User: A phenylalanine sits among alanines, a methionine and an isoleucine in a helical patch of BolA, a DNA-binding transcriptional regulator from Rhodospirillales. How does this nanobody meet that patch?

The target sequence is: MQVRKSLEKKLKNAFQPTWFQVLNESNMHNVPPNSESHFKVIVVSAAFNKKSRIERHQMINAILKEELEGSIHALSIQAHTIEEWSQRSGKIIGSPNCVGK

The starting nanobody is: QVQLVESGGGLVQPGGSLRLSCAASGSDFSTTNKGWYRQAPGKQRELVAHIGIFDVTIYADSVKGRFTISRDNAKNTVYLQMNSLKPEDTAVYYCNEVKYFDIDTRTPVDDEDTSWGQGTQVTVSS

Predicted complex (target, then binder):
């Protein structure tokens, strides 16, 4: 819980996200119970506008450097712009239906 | 020893414009959040504009569309362009630098790394 809260605070402060989620995935790995060593982060922010996927990962890694050098063994990153995230809600994601609405 | 020095305040007529500047020294400028706050007599200090380390901006509802925050990392300077000024914008404006900003309360997280300028007076009057 302490590592998760630190990640949440740092991501919120650095990226001012419209939406984000920090998931402790340590239970999916061979680690002691209550470990905080494996995380997935999802961050939706205007900070990623005109940034490549690599640049977005670098931005998040830099913000979380202390945790990645310490307690976190693995970090999975999903970094989206607000527009990209809106498109994932199903309005314009994928091929259009045959019926033009 | 971070020092923040505001400038650009003054007296202006309603509808006019001002550009505030905040020069920082002793700061790790590019890795901290910046903001402009204001305090009118008898009122609490309130957020006017915020710019994050990756340039995400947040504005008070009362100034949206009229004010623009920006920064120049090469000059260690934060700006507030204020257009279409109204008498209710009259206040002392403070520049702020902080490592952590609480987006939910729209306030800096008060700790050892929070820095404030001395303020610059903006007066909007006929």
């Amino acid at each position: 819980m302490q590592v998760r809260k630190s990640l949440e605070k740092k991501l919120k402060n650095a990226f001012q996200p419209t939406w984000f989620q920090v998931l402790n995935e340590s239970n999916m790995h061979n680690v002691p119970p209550n470990s905080e060593s494996h995380f997935k982060v999802i961050v939706v922010s205007a900070a990623f506008n005109k940034k490549s996927r690599i640049e977005r990962h670098q931005m998040i890694n830099a913000i979380l450097k202390e945790e990645l050098e310490g307690s976190i063994h693995a970090l999975s990153i999903q970094a989206h712009t607000i527009e990209e995230w809106s498109q994932r809600s199903g309005k314009i994601i994928g091929s259009p239906n045959c019926v033009g609405k | 020893q971070v020092q923040l020095v505001e400038s650009g305040g003054g007296l202006v007529q309603p509808g006019g414009s001002l550009r505030l500047s905040c020069a920082a020294s002793g700061s790790d400028f590019s890795t901290t959040n910046k903001g402009w706050y204001r305090q009118a007599p008898g009122k609490q200090r309130e957020l006017v504009a915020h710019i994050g380390i990756f340039d995400v901006t947040i504005y008070a509802d009362s100034v949206k569309g009229r004010f623009t925050i920006s920064r120049d990392n090469a000059k260690n300077t934060v700006y507030l362009q204020m257009n279409s000024l109204k008498p209710e914008d009259t206040a002392v404006y403070y520049c702020n630098e902080v490592k952590y900003f609480d987006i939910d309360t729209r306030t800096p997280v008060d700790d050892e790394d929070t820095s404030w300028g001395q303020g610059t007076q903006v007066t909007v009057s006929s």

Expert: That residue is the target's Phe15. Numbering sequentially along each chain, the binder's Phe54, in CDR2, rests against it and against Ala14, Ala47, Met59 and Ile63. The binder's CDR3 lies along the target's polar Lys9, Lys12, Asn13 and Gln16. All structures and outcomes here are model predictions, so experiments might show something different.

User: The first trial puts valine in place of Ile58 and glycine in place of Ile103. What happens?

Expert: Both isoleucines touch the target's Gln16, and Ile103 also touches Lys12. The pair is predicted to destabilize the complex. Neither replacement keeps a steady contact, probably for lack of reach, although the binder's Asp102 gains a salt bridge to Lys12. The starting design stays.

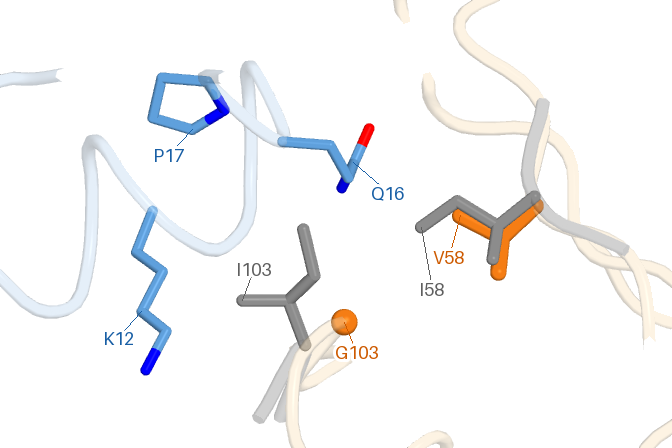
Glycine at 103 and valine at 58 near target Lys12, Gln16 and Pro17, with old side chains gray, new ones orange and target residues blue. Each close-up shows one of several predicted models, with close polar atoms joined by dashes; the description keeps to bonds found in a majority of the models.

User: What about serine in place of Ile53, phenylalanine in place of Val56 and tryptophan in place of Phe101?

Expert: Val56 sits against the target's Gln16, Ala46 and Ala47, while Ile53 grazes Ala14 and Ile63, and Phe101 grazes Asn13. The calculation strongly disfavors this set and finds no reliable binding arrangement. A ring may be too bulky at 56, but the three effects cannot be separated.

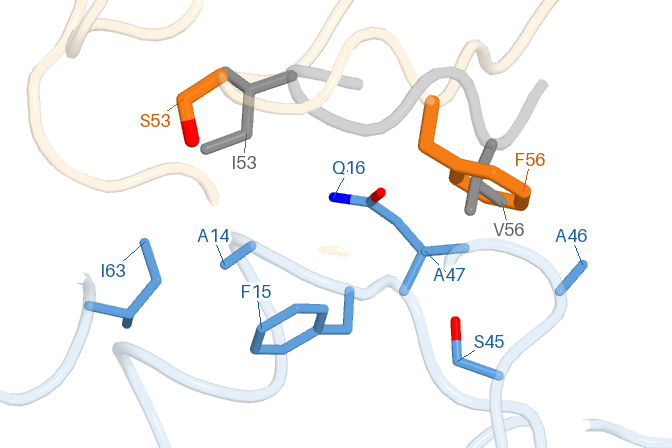
Phenylalanine at 56 and serine at 53 near target Ala14, Gln16, Ala46 and Ala47.

User: And tryptophan in place of Phe101 with glutamate in place of Val109?

Expert: Phe101 only brushes the target's Asn13, and Val109 has no lasting contact. These mutations are expected to enhance affinity greatly, making this the best design so far. Trp101 lies against Gln16 and hydrogen-bonds to Asn13 through its backbone, while Glu109 forms a salt bridge with Lys9. The binder's Asn33 and the backbone of its Lys99 also bond to Asn13, and Asp102 pairs with Lys12. A broader ring and a complementary charge plausibly both help.

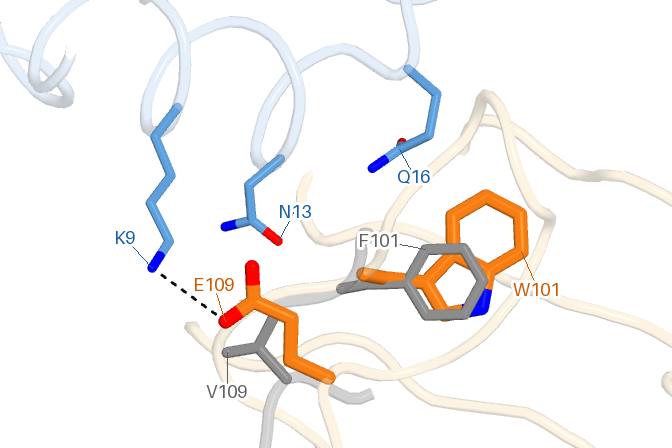
Tryptophan at 101 and glutamate at 109 with target Lys9, Asn13 and Gln16.

User: Building on that, how does valine fare in place of both Lys99 and Tyr100?

Expert: Lys99 bonds through its backbone to the target's Asn13, and Tyr100 covers Lys9 and Asn13. The prediction is a much less stable complex. Val99 keeps the backbone bond, but Val100 reaches only Lys9, and the binder's Asn33 loses a hydrogen bond to Gln16. Valine seems too small to cover what tyrosine does.

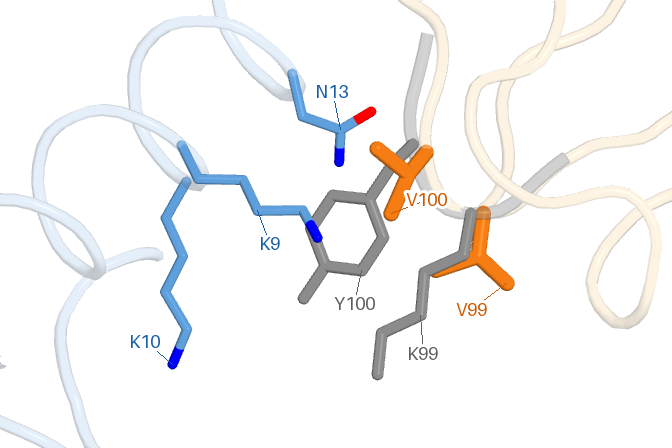
Valines at 99 and 100 beside target Lys9, Lys10 and Asn13.

User: What follows from lysine in place of Asn33 and serine in place of Ile103?

Expert: Asn33, in CDR1, hydrogen-bonds to the target's Asn13 and Gln16, and Ile103 leans on Lys12 and Gln16. Affinity is expected to fall. Lys33 still bonds to Gln16 and to the backbone of Asn13, but Ser103 hardly reaches Lys12. The binder's Ile58 and Trp101 come off Gln16, and Asp102 loses its salt bridge, suggesting a generally looser fit.

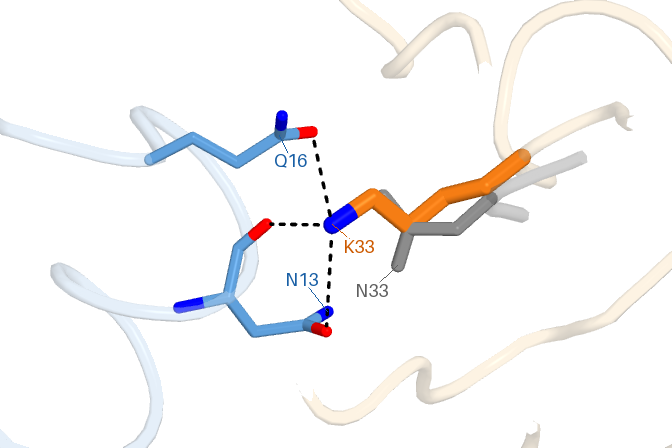
Lysine at 33 with target Asn13 and Gln16.

User: Suppose threonine goes in place of Ile53, leucine in place of Lys99 and lysine in place of Tyr100?

Expert: Ile53 now rests on the target's Ala14, Lys99 makes its backbone bond to Asn13, and Tyr100 spans Lys9 and Asn13. This combination is predicted to destabilize the complex severely, and its placement is uncertain. One possible cause is the new positive charge near the target's Lys9.

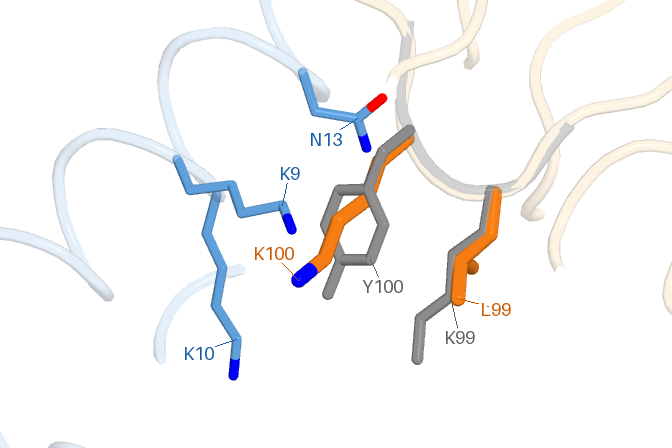
Lysine at 100 and leucine at 99, overlaid on the earlier design's pose, near target Lys9, Lys10 and Asn13.

User: How about tyrosine in place of His50, tryptophan in place of Ile53 and histidine in place of Ile103?

Expert: His50 contacts the target's Gln16, Ile53 contacts Ala14, and Ile103 contacts Lys12 and Gln16. The calculation heavily disfavors the trio and yields no trustworthy pose. Three bulkier residues might crowd the interface, though there are no dependable contacts to confirm it.

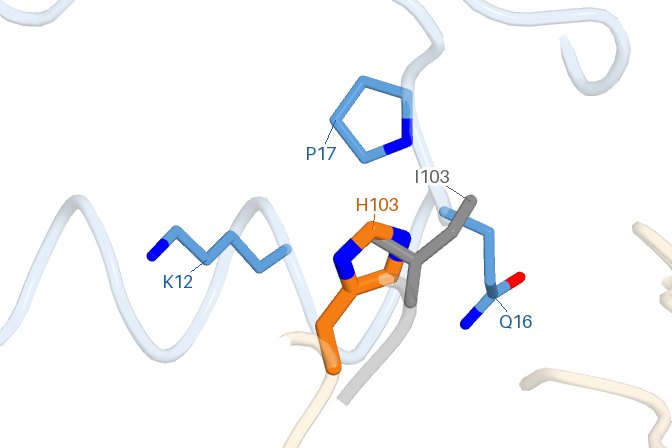
Histidine at 103 near target Lys12, Gln16 and Pro17.

User: What of phenylalanine in place of His50, arginine in place of Phe54 and glycine in place of Tyr100?

Expert: His50 meets the target's Gln16, Phe54 meets Ala14, Phe15, Met59 and Ile63, and Tyr100 meets Lys9 and Asn13. A large loss of affinity is expected. Phe50 still touches Gln16. Arg54 bonds to the Ala14 backbone and touches Phe15 and Ala47, but leaves Met59 and Ile63, while Gly100 holds nothing. The binder's Glu109 gains a bond to Asn13, yet Asn33 and Ile53 lose their contacts. New hydrogen bonds apparently cannot repay the lost packing.

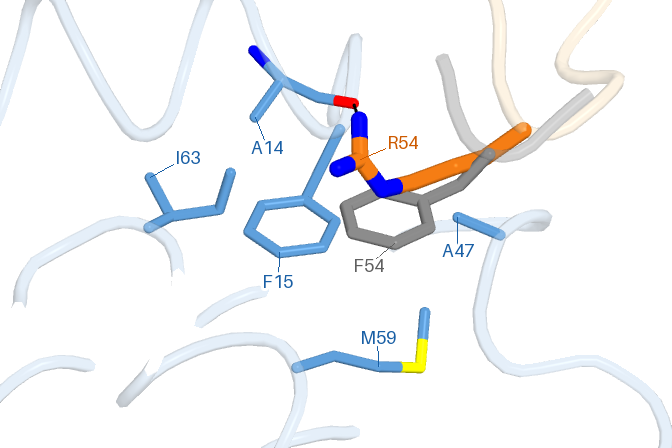
Arginine at 54 among target Ala14, Phe15, Ala47, Met59 and Ile63.

User: And proline in place of Val98, valine in place of Ile103 and glutamate in place of Asp111?

Expert: Only Ile103 steadily touches the target, at Lys12 and Gln16. The set is predicted to stabilize the complex and becomes the best design so far. Val103 keeps both contacts, while Pro98 and Glu111 make none. The binder's Asn33 trades its Gln16 bond for one to the Asn13 backbone, Asp102 settles against Lys12, and Lys99 loses its backbone bond. Glu109 now rests on Lys9 without the salt bridge. These shifts do not clearly explain the gain; proline might help by stiffening CDR3.

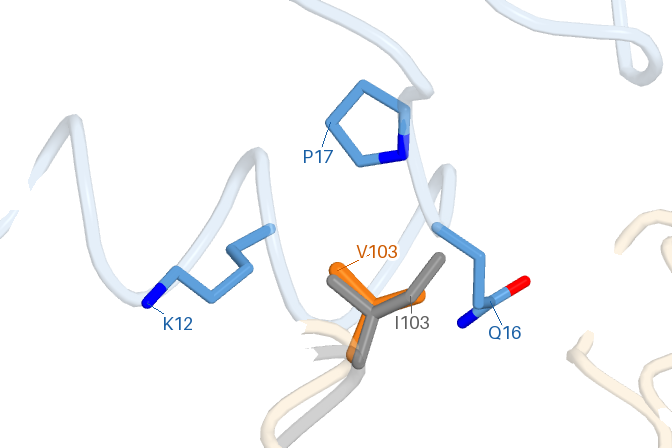
Valine at 103 with target Lys12, Gln16 and Pro17.

User: From there, what about tyrosine in place of His50, methionine in place of Val56 and serine in place of Ile58?

Expert: All three original residues touch the target's Gln16, and Val56 also touches Ala46 and Ala47. The calculation disfavors the change by a wide margin. Tyr50 adds a hydrogen bond to Gln16, and the binder's Asn33 and Trp101 gain contacts too. However, Met56 leaves both alanines, Ser58 touches nothing steadily, and Phe54, Tyr100 and Asp102 each lose some packing. The lost nonpolar fit probably outweighs the additions.

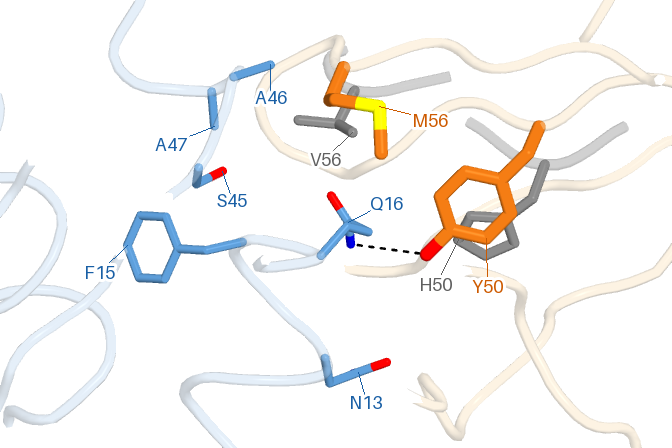
Methionine at 56 and tyrosine at 50 near target Asn13, Gln16, Ala46 and Ala47.

User: What happens with lysine in place of Phe54, glutamate in place of Asp102 and serine in place of Asp104?

Expert: Phe54 occupies the target's nonpolar patch, and both aspartates form salt bridges with its Lys12. The complex is predicted to be far less stable, with no convincing pose. Putting a charge in that patch while removing one of Lys12's acidic partners could be doubly costly.

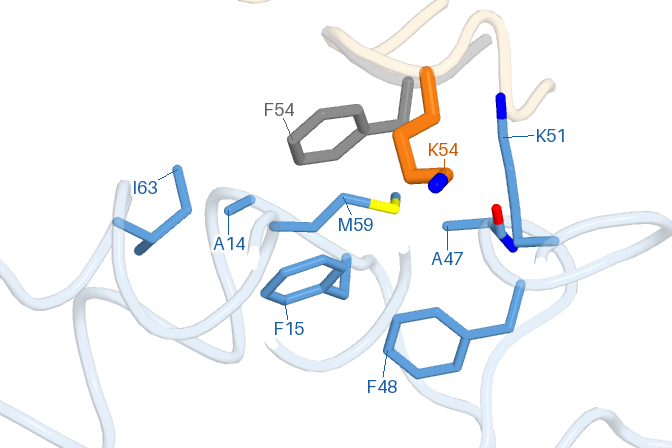
Lysine at 54, overlaid on the earlier design's pose, near target Phe15, Ala47, Met59 and Ile63.

User: How do threonine in place of Asn33 and leucine in place of Val103 fare?

Expert: Asn33 bonds to both the side chain and backbone of the target's Asn13, and Val103 lies on Lys12 and Gln16. The pair is expected to reduce affinity. Thr33 merely skims Asn13 and Gln16, whereas Leu103 keeps valine's contacts and adds Pro17. The binder's Glu109 regains its Lys9 salt bridge, and Asp102 loses packing on Lys12. The missing hydrogen bonds at 33 are a plausible cause.

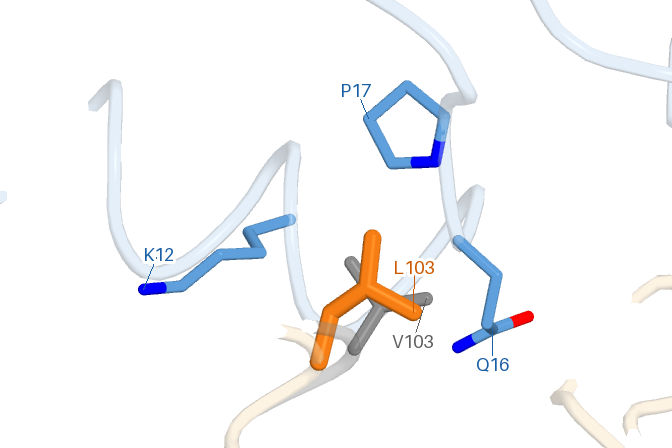
Leucine at 103 with target Lys12, Gln16 and Pro17.

User: And leucine in place of Val56, phenylalanine in place of Ile58 and threonine in place of Tyr100?

Expert: Val56 contacts the target's Gln16, Ala46 and Ala47, Ile58 contacts Gln16, and Tyr100 contacts Lys9 and Asn13. This variant is strongly disfavored by the calculation. Phe58 holds Gln16, but Leu56 keeps only Ala46 and Thr100 only Lys9. The binder's Glu109 pairs with Lys12 as Asp104 lets go, Lys99 regains its backbone bond, and His50 and Phe54 each lose a contact. Larger side chains here seem to disturb the seating of CDR2, while threonine covers less than tyrosine.

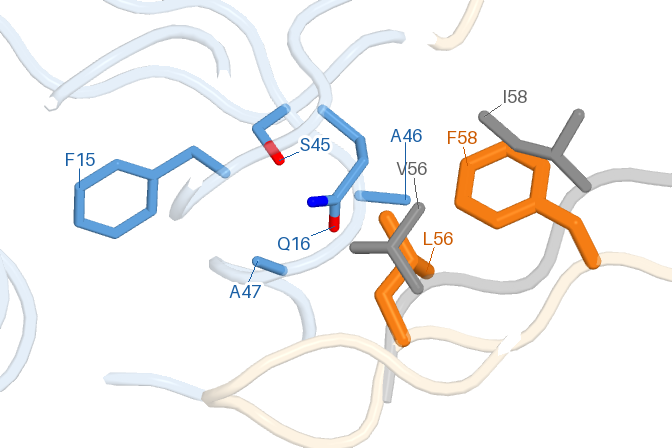
Leucine at 56 and phenylalanine at 58 near target Gln16, Ala46 and Ala47.

User: What about asparagine in place of Ile53, tyrosine in place of Phe54 and asparagine in place of Asp104?

Expert: Ile53 touches the target's Ala14, Phe54 sits against Phe15 and its neighbors, and Asp104 pairs with Lys12. Expected affinity drops sharply, and no dependable pose emerges. Tyrosine keeps the ring, but its hydroxyl may suit nonpolar surroundings poorly, and the asparagines remove a greasy side chain and a charge.

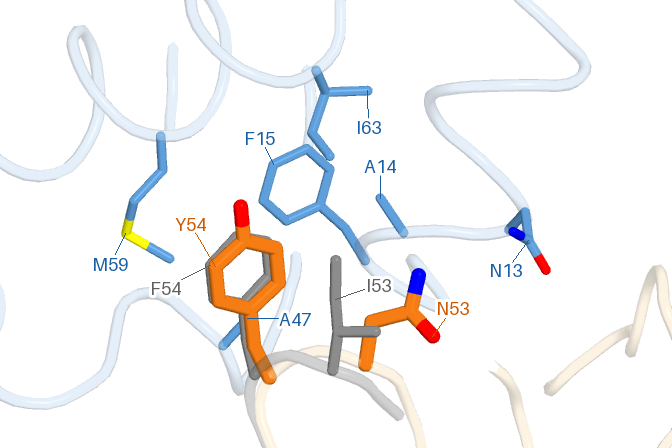
Tyrosine at 54 and asparagine at 53 near target Ala14, Phe15, Met59 and Ile63.

User: Suppose we take threonine in place of Phe54, histidine in place of Tyr100 and asparagine in place of Trp101?

Expert: Phe54 covers the target's nonpolar patch, Tyr100 its Lys9 and Asn13, and Trp101 its Gln16, with a backbone bond to Asn13. These mutations are predicted to destabilize the complex greatly, leaving its arrangement unresolved. Shrinking three aromatic residues likely sacrifices too much contact surface.

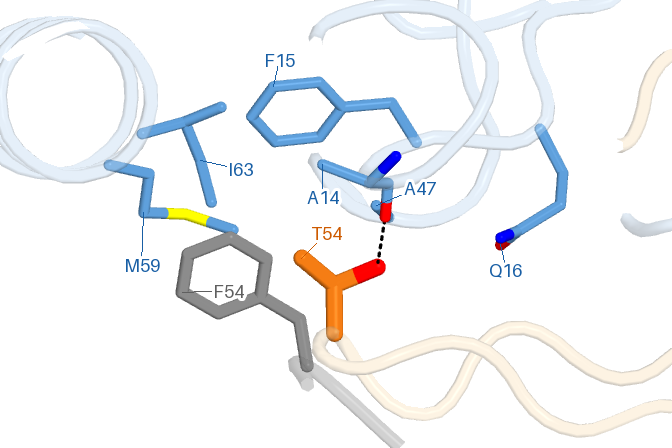
Threonine at 54 near target Ala14, Phe15, Ala47, Met59 and Ile63.

User: And valine in place of Phe54 with glutamine in place of Trp101?

Expert: Phe54 reaches across to the target's Met59 and Ile63, while Trp101 engages Asn13 and Gln16. The calculation weighs heavily against this pair and cannot place the binder reliably. Valine is nonpolar but perhaps too short, though losing the tryptophan ring may matter as well.

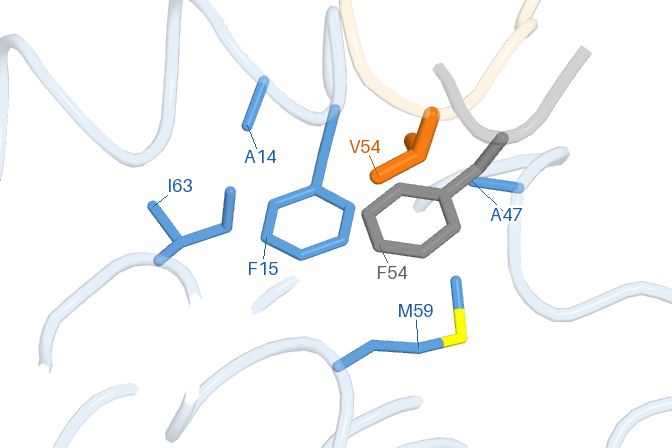
Valine at 54 near target Ala14, Phe15, Ala47, Met59 and Ile63.

User: What comes of proline in place of Phe54, phenylalanine in place of Tyr100 and aspartate in place of Glu109?

Expert: Phe54 lies in the target's Phe15 patch, Tyr100 on Lys9 and Asn13, and Glu109 on Lys9. A much weaker complex is predicted, without a credible pose. Proline removes the aromatic ring and constrains the backbone, making it a likelier culprit than the two conservative mutations.

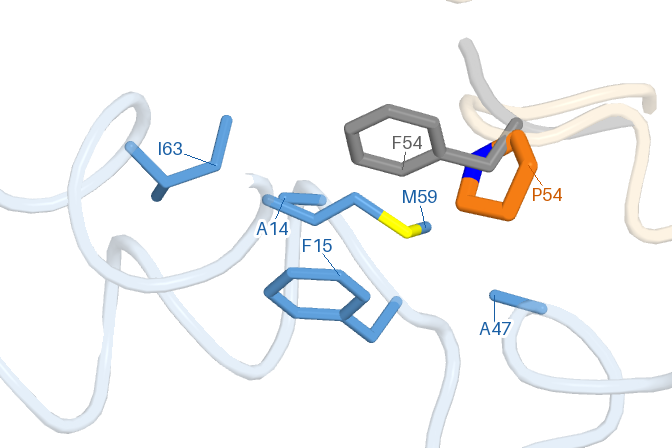
Proline at 54, overlaid on the earlier design's pose, near target Phe15, Ala47, Met59 and Ile63.

User: How about leucine in place of Ile53, phenylalanine in place of Val56 and valine in place of Asp102?

Expert: Ile53 meets the target's Ala14, Val56 meets Gln16, Ala46 and Ala47, and Asp102 packs and pairs with Lys12. The set is expected to reduce affinity substantially, and the binder's position is unclear. Bulk at 56 is again suspect, as is the lost negative charge.

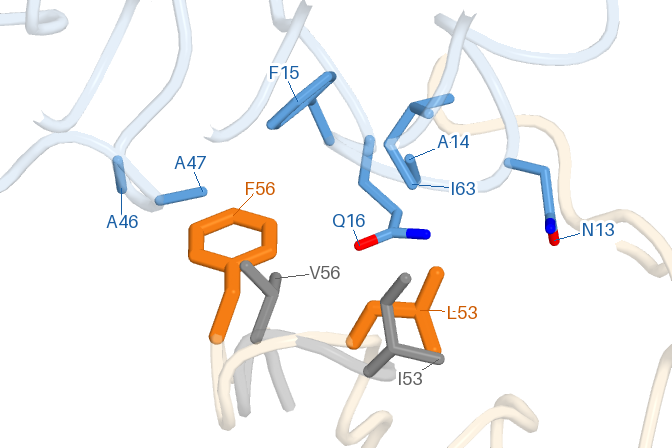
Phenylalanine at 56 and leucine at 53 near target Ala14, Gln16, Ala46 and Ala47.

User: And serine in place of Phe54 with asparagine in place of Asp104?

Expert: Phe54 packs into the target's nonpolar patch, and Asp104 forms a salt bridge to Lys12. The calculation strongly disfavors the pair, giving no firm pose. Serine presumably leaves the patch uncovered, and neutral asparagine cannot form a salt bridge.

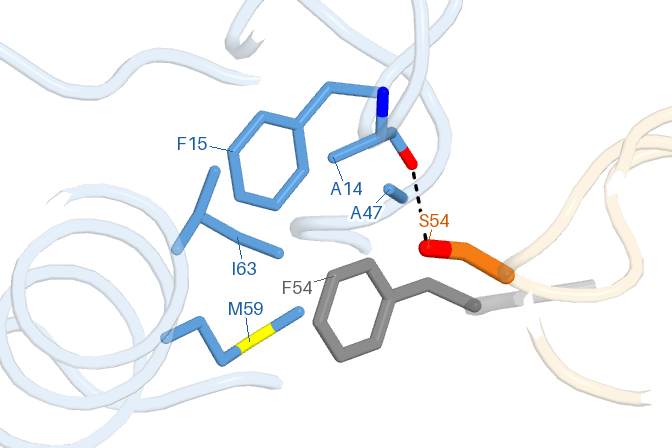
Serine at 54 near target Ala14, Phe15, Ala47, Met59 and Ile63.

User: Which design comes out best overall?

Expert: The one carrying Pro98, Trp101, Val103, Glu109 and Glu111. It is predicted to bind far better than the start, and its interface is modelled with confidence.

Its sequence is: QVQLVESGGGLVQPGGSLRLSCAASGSDFSTTNKGWYRQAPGKQRELVAHIGIFDVTIYADSVKGRFTISRDNAKNTVYLQMNSLKPEDTAVYYCNEPKYWDVDTRTPEDEEDTSWGQGTQVTVSS

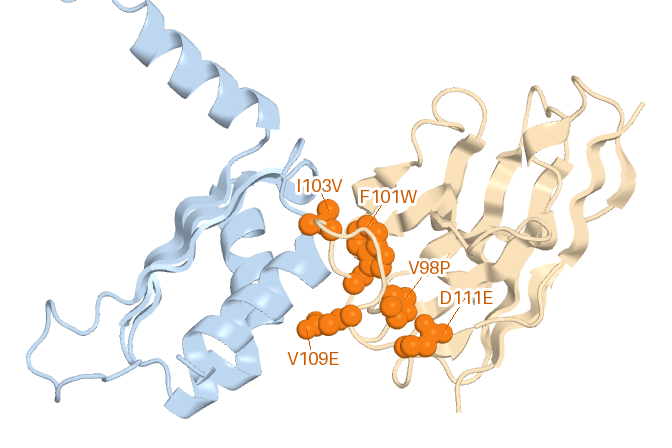
The whole final complex, with the target pale blue, the binder pale orange and side chains that differ from the start as orange spheres.

User: So what does this target want from a binder?

Expert: The predictions favor phenylalanine at binder position 54, against the target's Ala14, Phe15, Ala47, Met59 and Ile63. Beside it they favor branched nonpolar residues: Ile53 on Ala14, a compact Val56 on Gln16, Ala46 and Ala47, and Ile58 joining His50 at Gln16.

Along the target's polar stretch, they favor the binder's Tyr100 over Lys9 and Asn13, Trp101 against Gln16, Asn33 hydrogen-bonding to Asn13, and valine at 103 against Lys12 and Gln16. Acidic residues suit the target's lysines, with Asp102 and Asp104 at Lys12 and Glu109 at Lys9.

They disfavor designs with small, polar or charged residues at 54, larger ones at 56, a replaced Tyr100, tiny residues at 103, or fewer acids around Lys12. Extra hydrogen bonds do not appear to make up for lost packing. Because every trial combines mutations, each single-position preference remains an inference.